Client: Which surface does my nanobody cover? Its target is an mRNA interferase from Bacillota.

Target sequence: MRHEKIYRGEIYLAKLDFVIGIKQGEVRQVLIIQNNIGNYFNDTVIIAVITSHIQKSDLPTHVRLSYGYGLVKDSIVMLEQLRTVDKRRLGIRVDSLNNKDLLKVNRSLLISIGIVPG

Starting nanobody: QVQLQESGGGLVQAGGSLRLSCAASAAITDNTLVGWYRQAPGKERAAAAAAYGDRTFVAADSVKGRFTISRDNAKNTVYLQMNSLKPEDTAVYYCAAVDFDRDGNLYWGQGTQVTVSS

This is the structural model for those sequences.
């Protein structure tokens, strides 16, 4: 069976491994932030971690999602928590961001990687 | 390589219940991400529910509280309990699985039709 095509702005359930020998990774919702040429040709993708722990968040690298994209409501995309992961870590695709939220993600990503100031 | 076979679909009146089953040809473990997609006529396939270990994920508000995913690893079987069915739930339901320890590929079956009449 072939895996589905992967597009920037899609949200997946993904296995995020912390290979320390004593910890197991967990399945988290993640946002695909890699460009679509990379998504098509590479064995890896770049993702940002999504959390439902929405207590106070004031970081300019956080994007609050105000409604569910197949998620528990009030989730945060953390653009300071970027990972490059093997495509085989991506499991079930659950949704895609609308354009408005993706623009917010783009701004927060530029801040996170130091291209623009906060 | 992994074969998934859905069963338990059919015609049901609104307000009724169905339990879908999905038999897998390979072992389902706590490290297997399992889920159910559905595809209504003229619409894209969308995730309805997923499970990993003892965690569950509900992908859409419209099914929250009405659908319950479960699994029996000893029988290599995944279930979707659907309660309080509405005509809008009419779709082909697909079982899906990802085994992160094997190959990380997404496998899904041929689907089972669920039709909810008024």

Consultant: It covers the target's strand residues Leu13, Lys15 and Val27, a loop running from Gly91 to Arg93, and the N-terminus. The nanobody's Leu33 and Tyr37 lie against Ile92, while its Tyr52 and Phe57 meet Val27. Numbering is sequential along each chain, not by an antibody scheme. The structures and binding effects I describe are computed, so take them as plausible estimates rather than measurements. Each variant is compared with the template, meaning the best design so far.

Client: What happens with tyrosine 52 to leucine and phenylalanine 57 to tryptophan, both in CDR2?

Consultant: The pair is predicted to impair binding severely. In the template, Tyr52 hydrogen-bonds to the target's Lys15, and Phe57 rests on its Leu13 and Val27. Leucine cannot make that bond and tryptophan needs more room, but the variant has no reliable placement, so neither explanation can be checked.

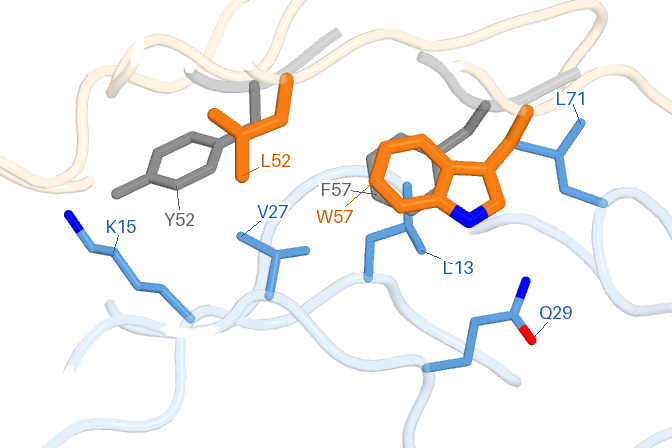
Tyrosine 52 to leucine and phenylalanine 57 to tryptophan near Leu13, Lys15 and Val27, with old side chains gray, new ones orange and target residues blue. In every panel, a dashed line is a polar contact in that particular model; some don't hold up in repeat predictions, and the text doesn't count them.

Client: And alanine 59 to methionine in CDR2, with asparagine 105 to aspartate in CDR3?

Consultant: This variant is expected to enhance affinity and becomes the template. Both old residues only grazed the target. Now Met59 forms a backbone hydrogen bond with the target's Gly70, and Asp105 a salt bridge with its Arg2. CDR2 also trades its hydrogen bonds to Lys15 and Val27 for a backbone bond from Phe57 to Val72, while the binder's Val58 gains contact with Leu13 and Val94. Neither mutation can take the credit alone.

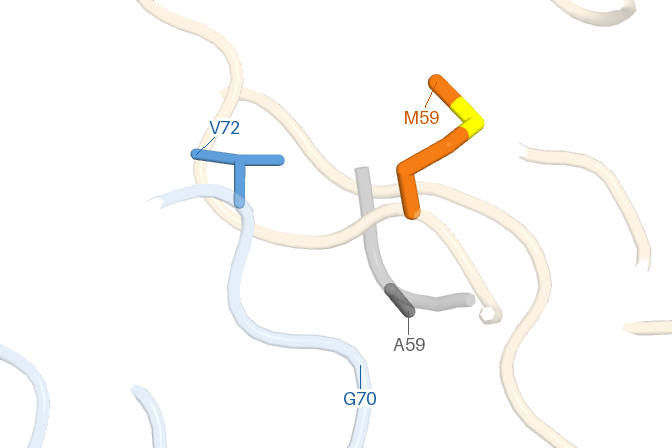
Alanine 59 to methionine beside the target's Gly70 and Val72.

Client: How about leucine 33 to tyrosine in CDR1, with phenylalanine 57 to isoleucine?

Consultant: A large drop in affinity is expected, and the binding arrangement becomes uncertain. Leu33 sat against the target's Leu13, Gly91 and Ile92, and Phe57 against Leu13, Val27 and Gln29. A bulky tyrosine or an isoleucine, branched close to the backbone, might fit this patch poorly, but I cannot separate them.

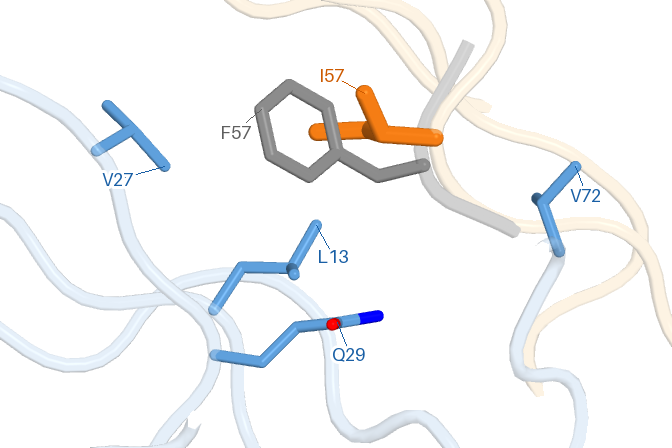
Phenylalanine 57 to isoleucine near the target's Leu13, Val27, Gln29 and Val72.

Client: Suppose the only mutation is phenylalanine 57 to leucine.

Consultant: That is predicted to improve binding, so Leu57 enters the template. It gives up the ring's contacts with the target's Val27 and Gln29 but keeps Leu13 and the backbone bond to Val72. I infer that a smaller hydrophobic side chain of this shape sits more comfortably, even while touching less.

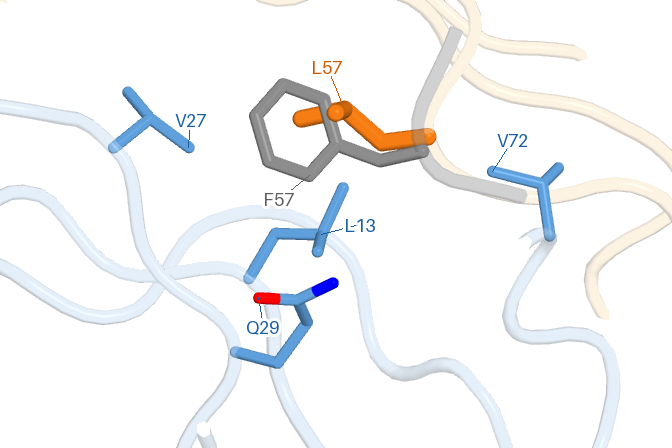
Phenylalanine 57 to leucine among the target's Leu13, Val27, Gln29 and Val72.

Client: Next door in CDR2, what does threonine 56 to isoleucine do?

Consultant: Predicted binding is essentially unchanged, and the template keeps threonine. Either residue merely brushes the target's Val72, so the added hydrophobic surface seems to have little to cover.

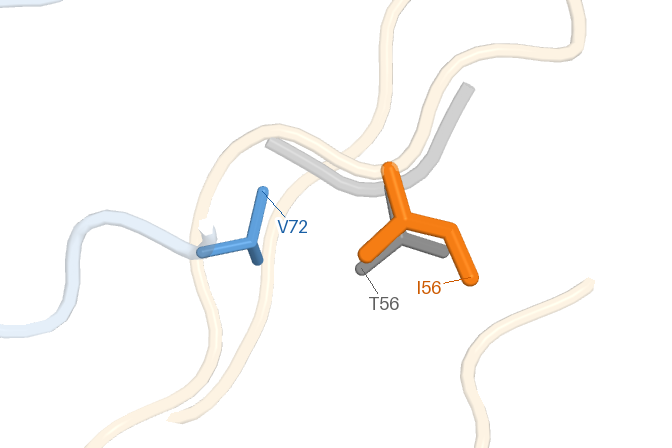
Threonine 56 to isoleucine near the target's Val72.

Client: And alanine 50 to glycine, also in CDR2?

Consultant: It is expected to reduce affinity. Ala50 presses its methyl group against the target's Ile92, which glycine hardly reaches, and the backbone bond between the binder's Leu57 and the target's Val72 disappears too. That methyl probably fills a small space and helps steady CDR2, so it stays.

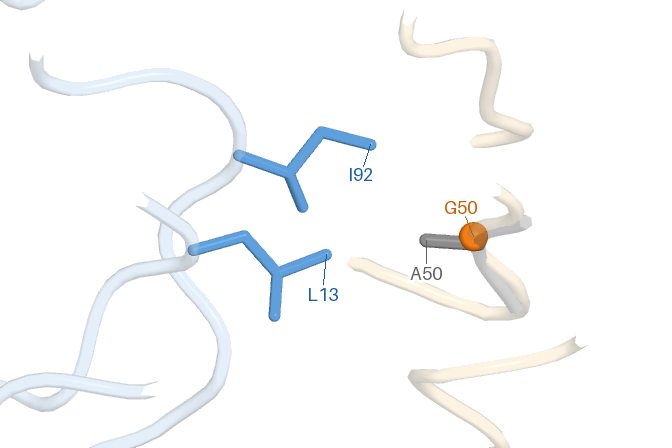
Alanine 50 to glycine beside the target's Leu13 and Ile92.

Client: In CDR3, what about phenylalanine 100 to tyrosine?

Consultant: Affinity is expected to stay about level, so it is not adopted. Phe100 lies against the target's Lys15, Val27 and Arg89. Tyrosine stays on Lys15, hydrogen-bonds to its backbone and reaches Phe18, but leaves the other two. The binder's Tyr52 also regains its bond to Lys15. The gains and losses apparently cancel.

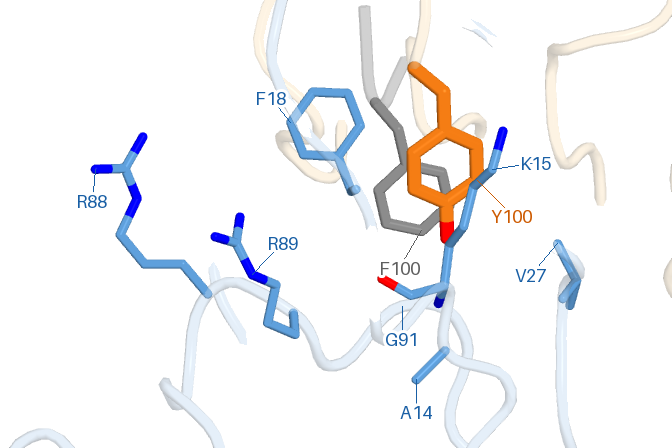
Phenylalanine 100 to tyrosine among the target's Lys15, Phe18, Val27 and Arg89.

Client: Does tyrosine 107 to tryptophan, at the end of CDR3, make a difference?

Consultant: No appreciable change in binding is predicted, and the template stands. Tyr107 only skims the target's Met1, and tryptophan finds no lasting partner. A new contact between the binder's Ala47 and the target's Val94 brings no evident benefit.

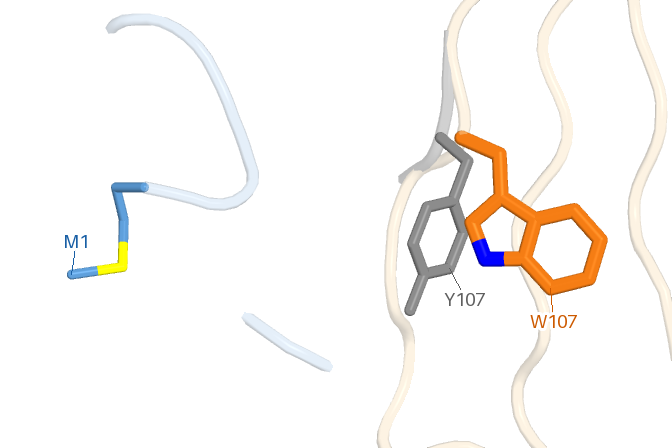
Tyrosine 107 to tryptophan near the target's Met1.

Client: What if we take threonine 56 to glycine?

Consultant: This mutation is predicted to impair binding, so threonine remains. The faint touch on the target's Val72 is unchanged, but the binder's Ala50 loses Ile92. Since isoleucine is tolerated here, a branched side chain may help hold the shape of CDR2, which flexible glycine would loosen.

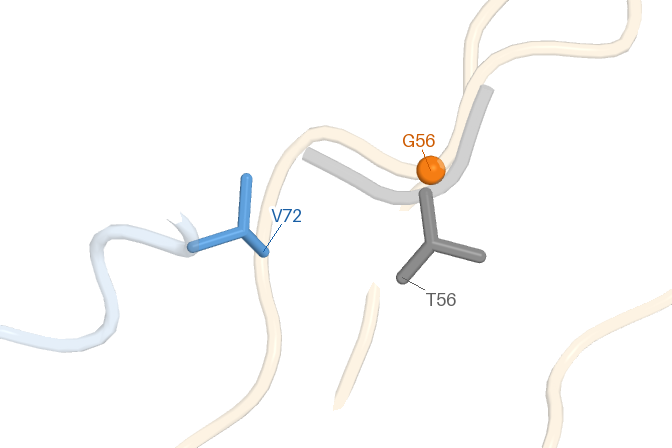
Threonine 56 to glycine near the target's Val72.

Client: And leucine 57 to arginine?

Consultant: Expect affinity to fall sharply, which leaves leucine in place. Arginine still touches the target's Leu13 and adds hydrogen bonds to Gln29 and the Val27 backbone, but the backbone bond to Val72 is lost. Those new bonds probably cannot repay that loss and the cost of bringing a charge against a hydrophobic patch.

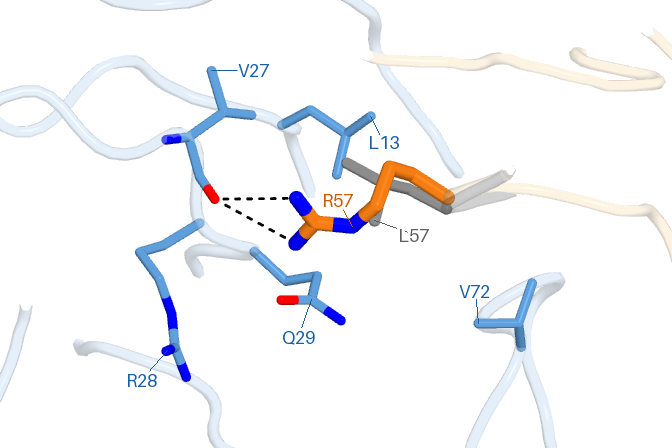
Leucine 57 to arginine near the target's Leu13, Val27, Gln29 and Val72.

Client: How does tyrosine 52 to leucine fare alongside leucine 57 to phenylalanine?

Consultant: Together they are predicted to impair binding greatly, and neither is kept. Leu52 still meets the target's Val27, and Phe57 retains Leu13 and the Val72 bond, but the binder's Asn31 loses its hydrogen bond to Lys15. Restoring phenylalanine undoes an earlier, more moderate gain, so losing the tyrosine probably adds to the cost.

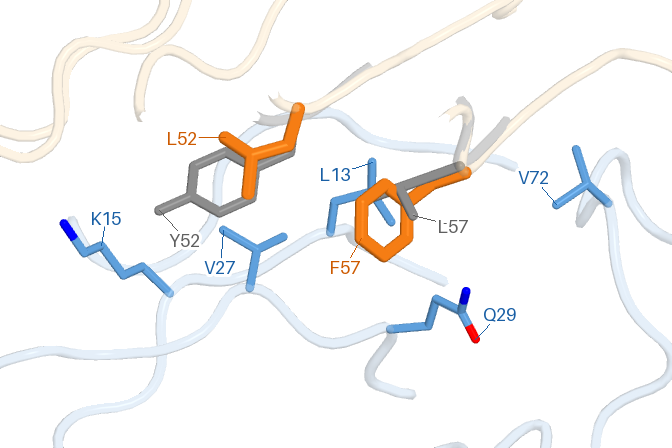
Leucine 57 to phenylalanine and tyrosine 52 to leucine near the target's Leu13, Lys15, Val27 and Val72.

Client: What comes of aspartate 103 to tryptophan in CDR3?

Consultant: It is expected to enhance affinity, and this becomes the template. Asp103 was just within reach of the target's Arg88, and tryptophan has no persistent target contact, so the effect looks indirect. The binder's Phe100 now reaches Leu90 and Gly91, while its Leu33 and Val98 leave Gly91, and its Asp101 forms a salt bridge with Lys15. CDR3 may be settling into a more favorable shape.

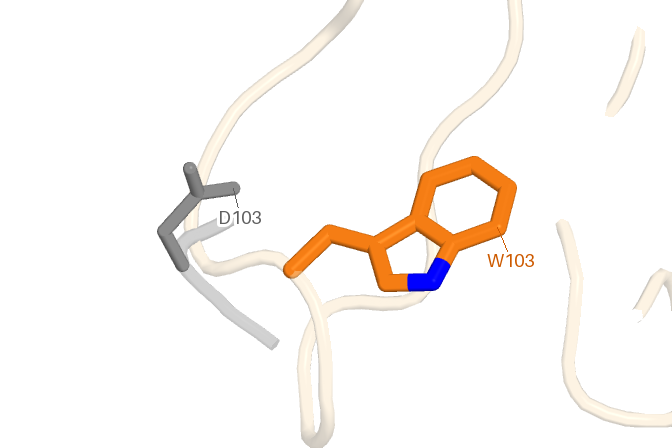
Aspartate 103 to tryptophan, with no target residue close enough to be drawn.

Client: Then aspartate 101 to tryptophan with leucine 106 to tryptophan, in the same loop?

Consultant: A severe loss of binding is predicted, with no dependable model of the complex, so both are dropped. Replacing Asp101 removes the charge that paired with the target's Lys15. Leu106 lay lightly against Arg2, Gly91 and Ile92, where a large ring might crowd the interface. Either could be responsible.

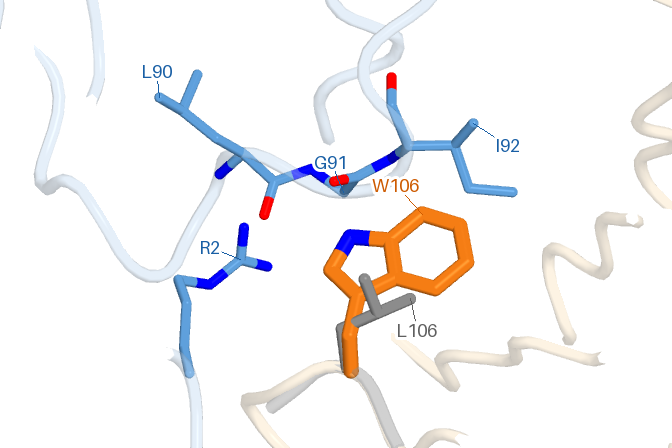
Leucine 106 to tryptophan, laid onto the template's pose, near the target's Arg2, Leu90, Gly91 and Ile92.

Client: What about tyrosine 52 to valine with leucine 106 to glutamate?

Consultant: These are expected to reduce affinity greatly, so the template holds. Val52 still touches the target's Val27, while Glu106 remains peripheral and makes no salt bridge. The binder's Arg45 loses its backbone bond to Arg93, and Leu57 swaps its Val72 bond for one to Gln29. A smaller residue at 52 or a charge near the target's Ile92 could be unseating the nanobody.

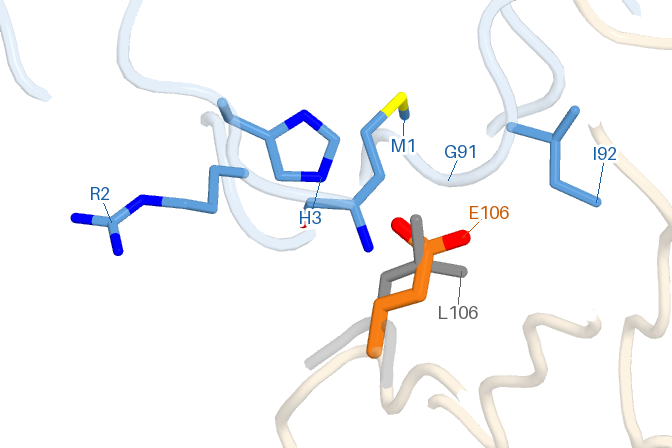
Leucine 106 to glutamate near the target's Met1, Arg2, His3, Gly91 and Ile92.

Client: Back in CDR1, how does leucine 33 to asparagine do?

Consultant: It is predicted to impair binding, and leucine stays. Leu33 spans the target's Leu13, Val27 and Ile92. Asparagine keeps Leu13 and hydrogen-bonds to the Ile92 backbone, but gives up the other hydrophobic contacts. Even with new CDR3 bonds to Arg89 and Arg2, a polar group seems a poor substitute on this oily surface.

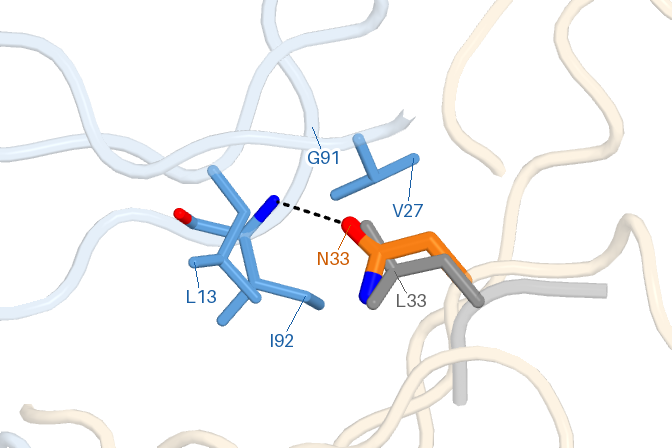
Leucine 33 to asparagine among the target's Leu13, Val27, Gly91 and Ile92.

Client: And glycine 35 to methionine, at the end of CDR1?

Consultant: Affinity is expected to suffer badly, so glycine is retained. Methionine rests on the target's Ile92, which glycine scarcely touched, but the binder's Leu33 and Ala50 both lose that residue, and Arg45 loses its bond to Arg93. The long side chain appears to wedge into a site that was already well filled.

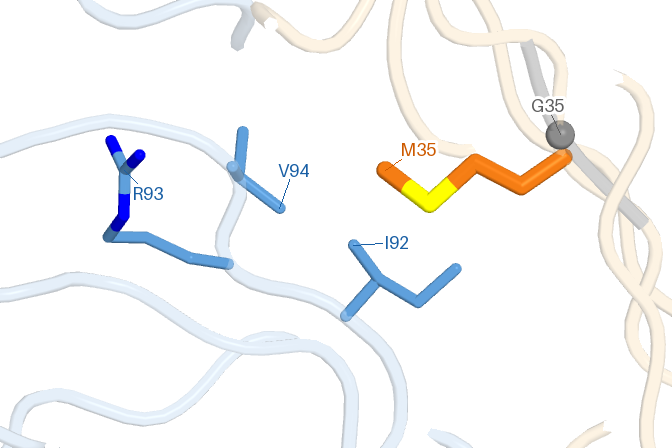
Glycine 35 to methionine beside the target's Ile92, Arg93 and Val94.

Client: What about leucine 33 to glutamate with leucine 57 to valine?

Consultant: The combination is predicted to impair binding. Like asparagine, Glu33 keeps the target's Leu13 and bonds to the Ile92 backbone while leaving Val27. The shorter Val57 loses Leu13 and the Val72 bond. Both plausibly weaken the hydrophobic center, though their shares are unknown.

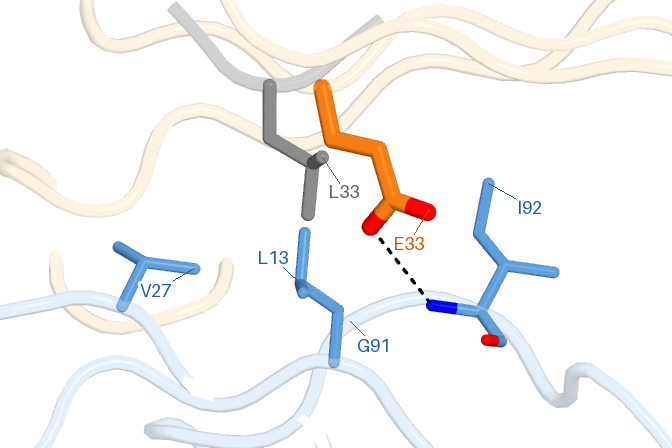
Leucine 33 to glutamate among the target's Leu13, Val27, Gly91 and Ile92.

Client: Which design comes out best overall?

Consultant: The template carrying phenylalanine 57 to leucine, alanine 59 to methionine, aspartate 103 to tryptophan and asparagine 105 to aspartate. It is predicted to bind far better than the starting nanobody, with a confidently modelled interface.

Final sequence: QVQLQESGGGLVQAGGSLRLSCAASAAITDNTLVGWYRQAPGKERAAAAAAYGDRTLVMADSVKGRFTISRDNAKNTVYLQMNSLKPEDTAVYYCAAVDFDRWGDLYWGQGTQVTVSS

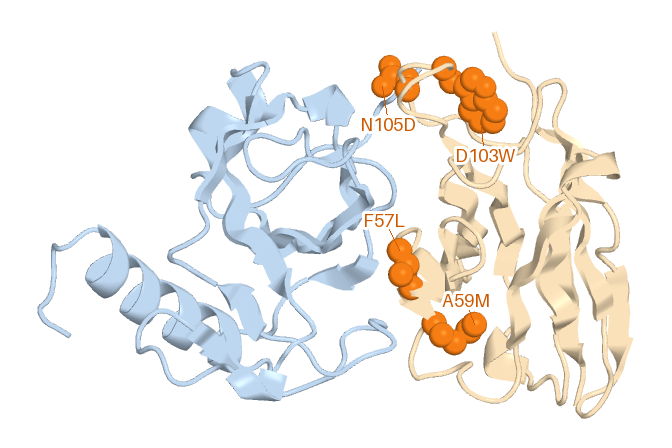
The final complex, with the target pale blue, the binder pale orange and the side chains that differ from the start as orange spheres.

Client: So what does this target want from a binder?

Consultant: The predictions favor snug hydrophobic cover for its Leu13, Val27 and Ile92. On the binder, that means leucine at 33 and 57, Val58 alongside, and a small alanine at 50, with glycine at 35 leaving room. Tyr52 looks worth keeping, although it was never changed alone. Position 100 suits an aromatic ring, and 56 a branched side chain.

Around that center, they favor backbone hydrogen bonds from the binder's Leu57 and Met59 to the target's Val72 and Gly70, bonds from framework Tyr37 and Arg45 to Arg93, and an acidic residue at 101 facing Lys15. Trp103 seems to help indirectly, and the Asp105 salt bridge does not persist in the final model.

They argue against polar or charged side chains at 33 and 57, bulk at 35, and glycine at 50 or 56. On this surface, extra hydrogen bonds are not predicted to make up for disturbing the hydrophobic fit.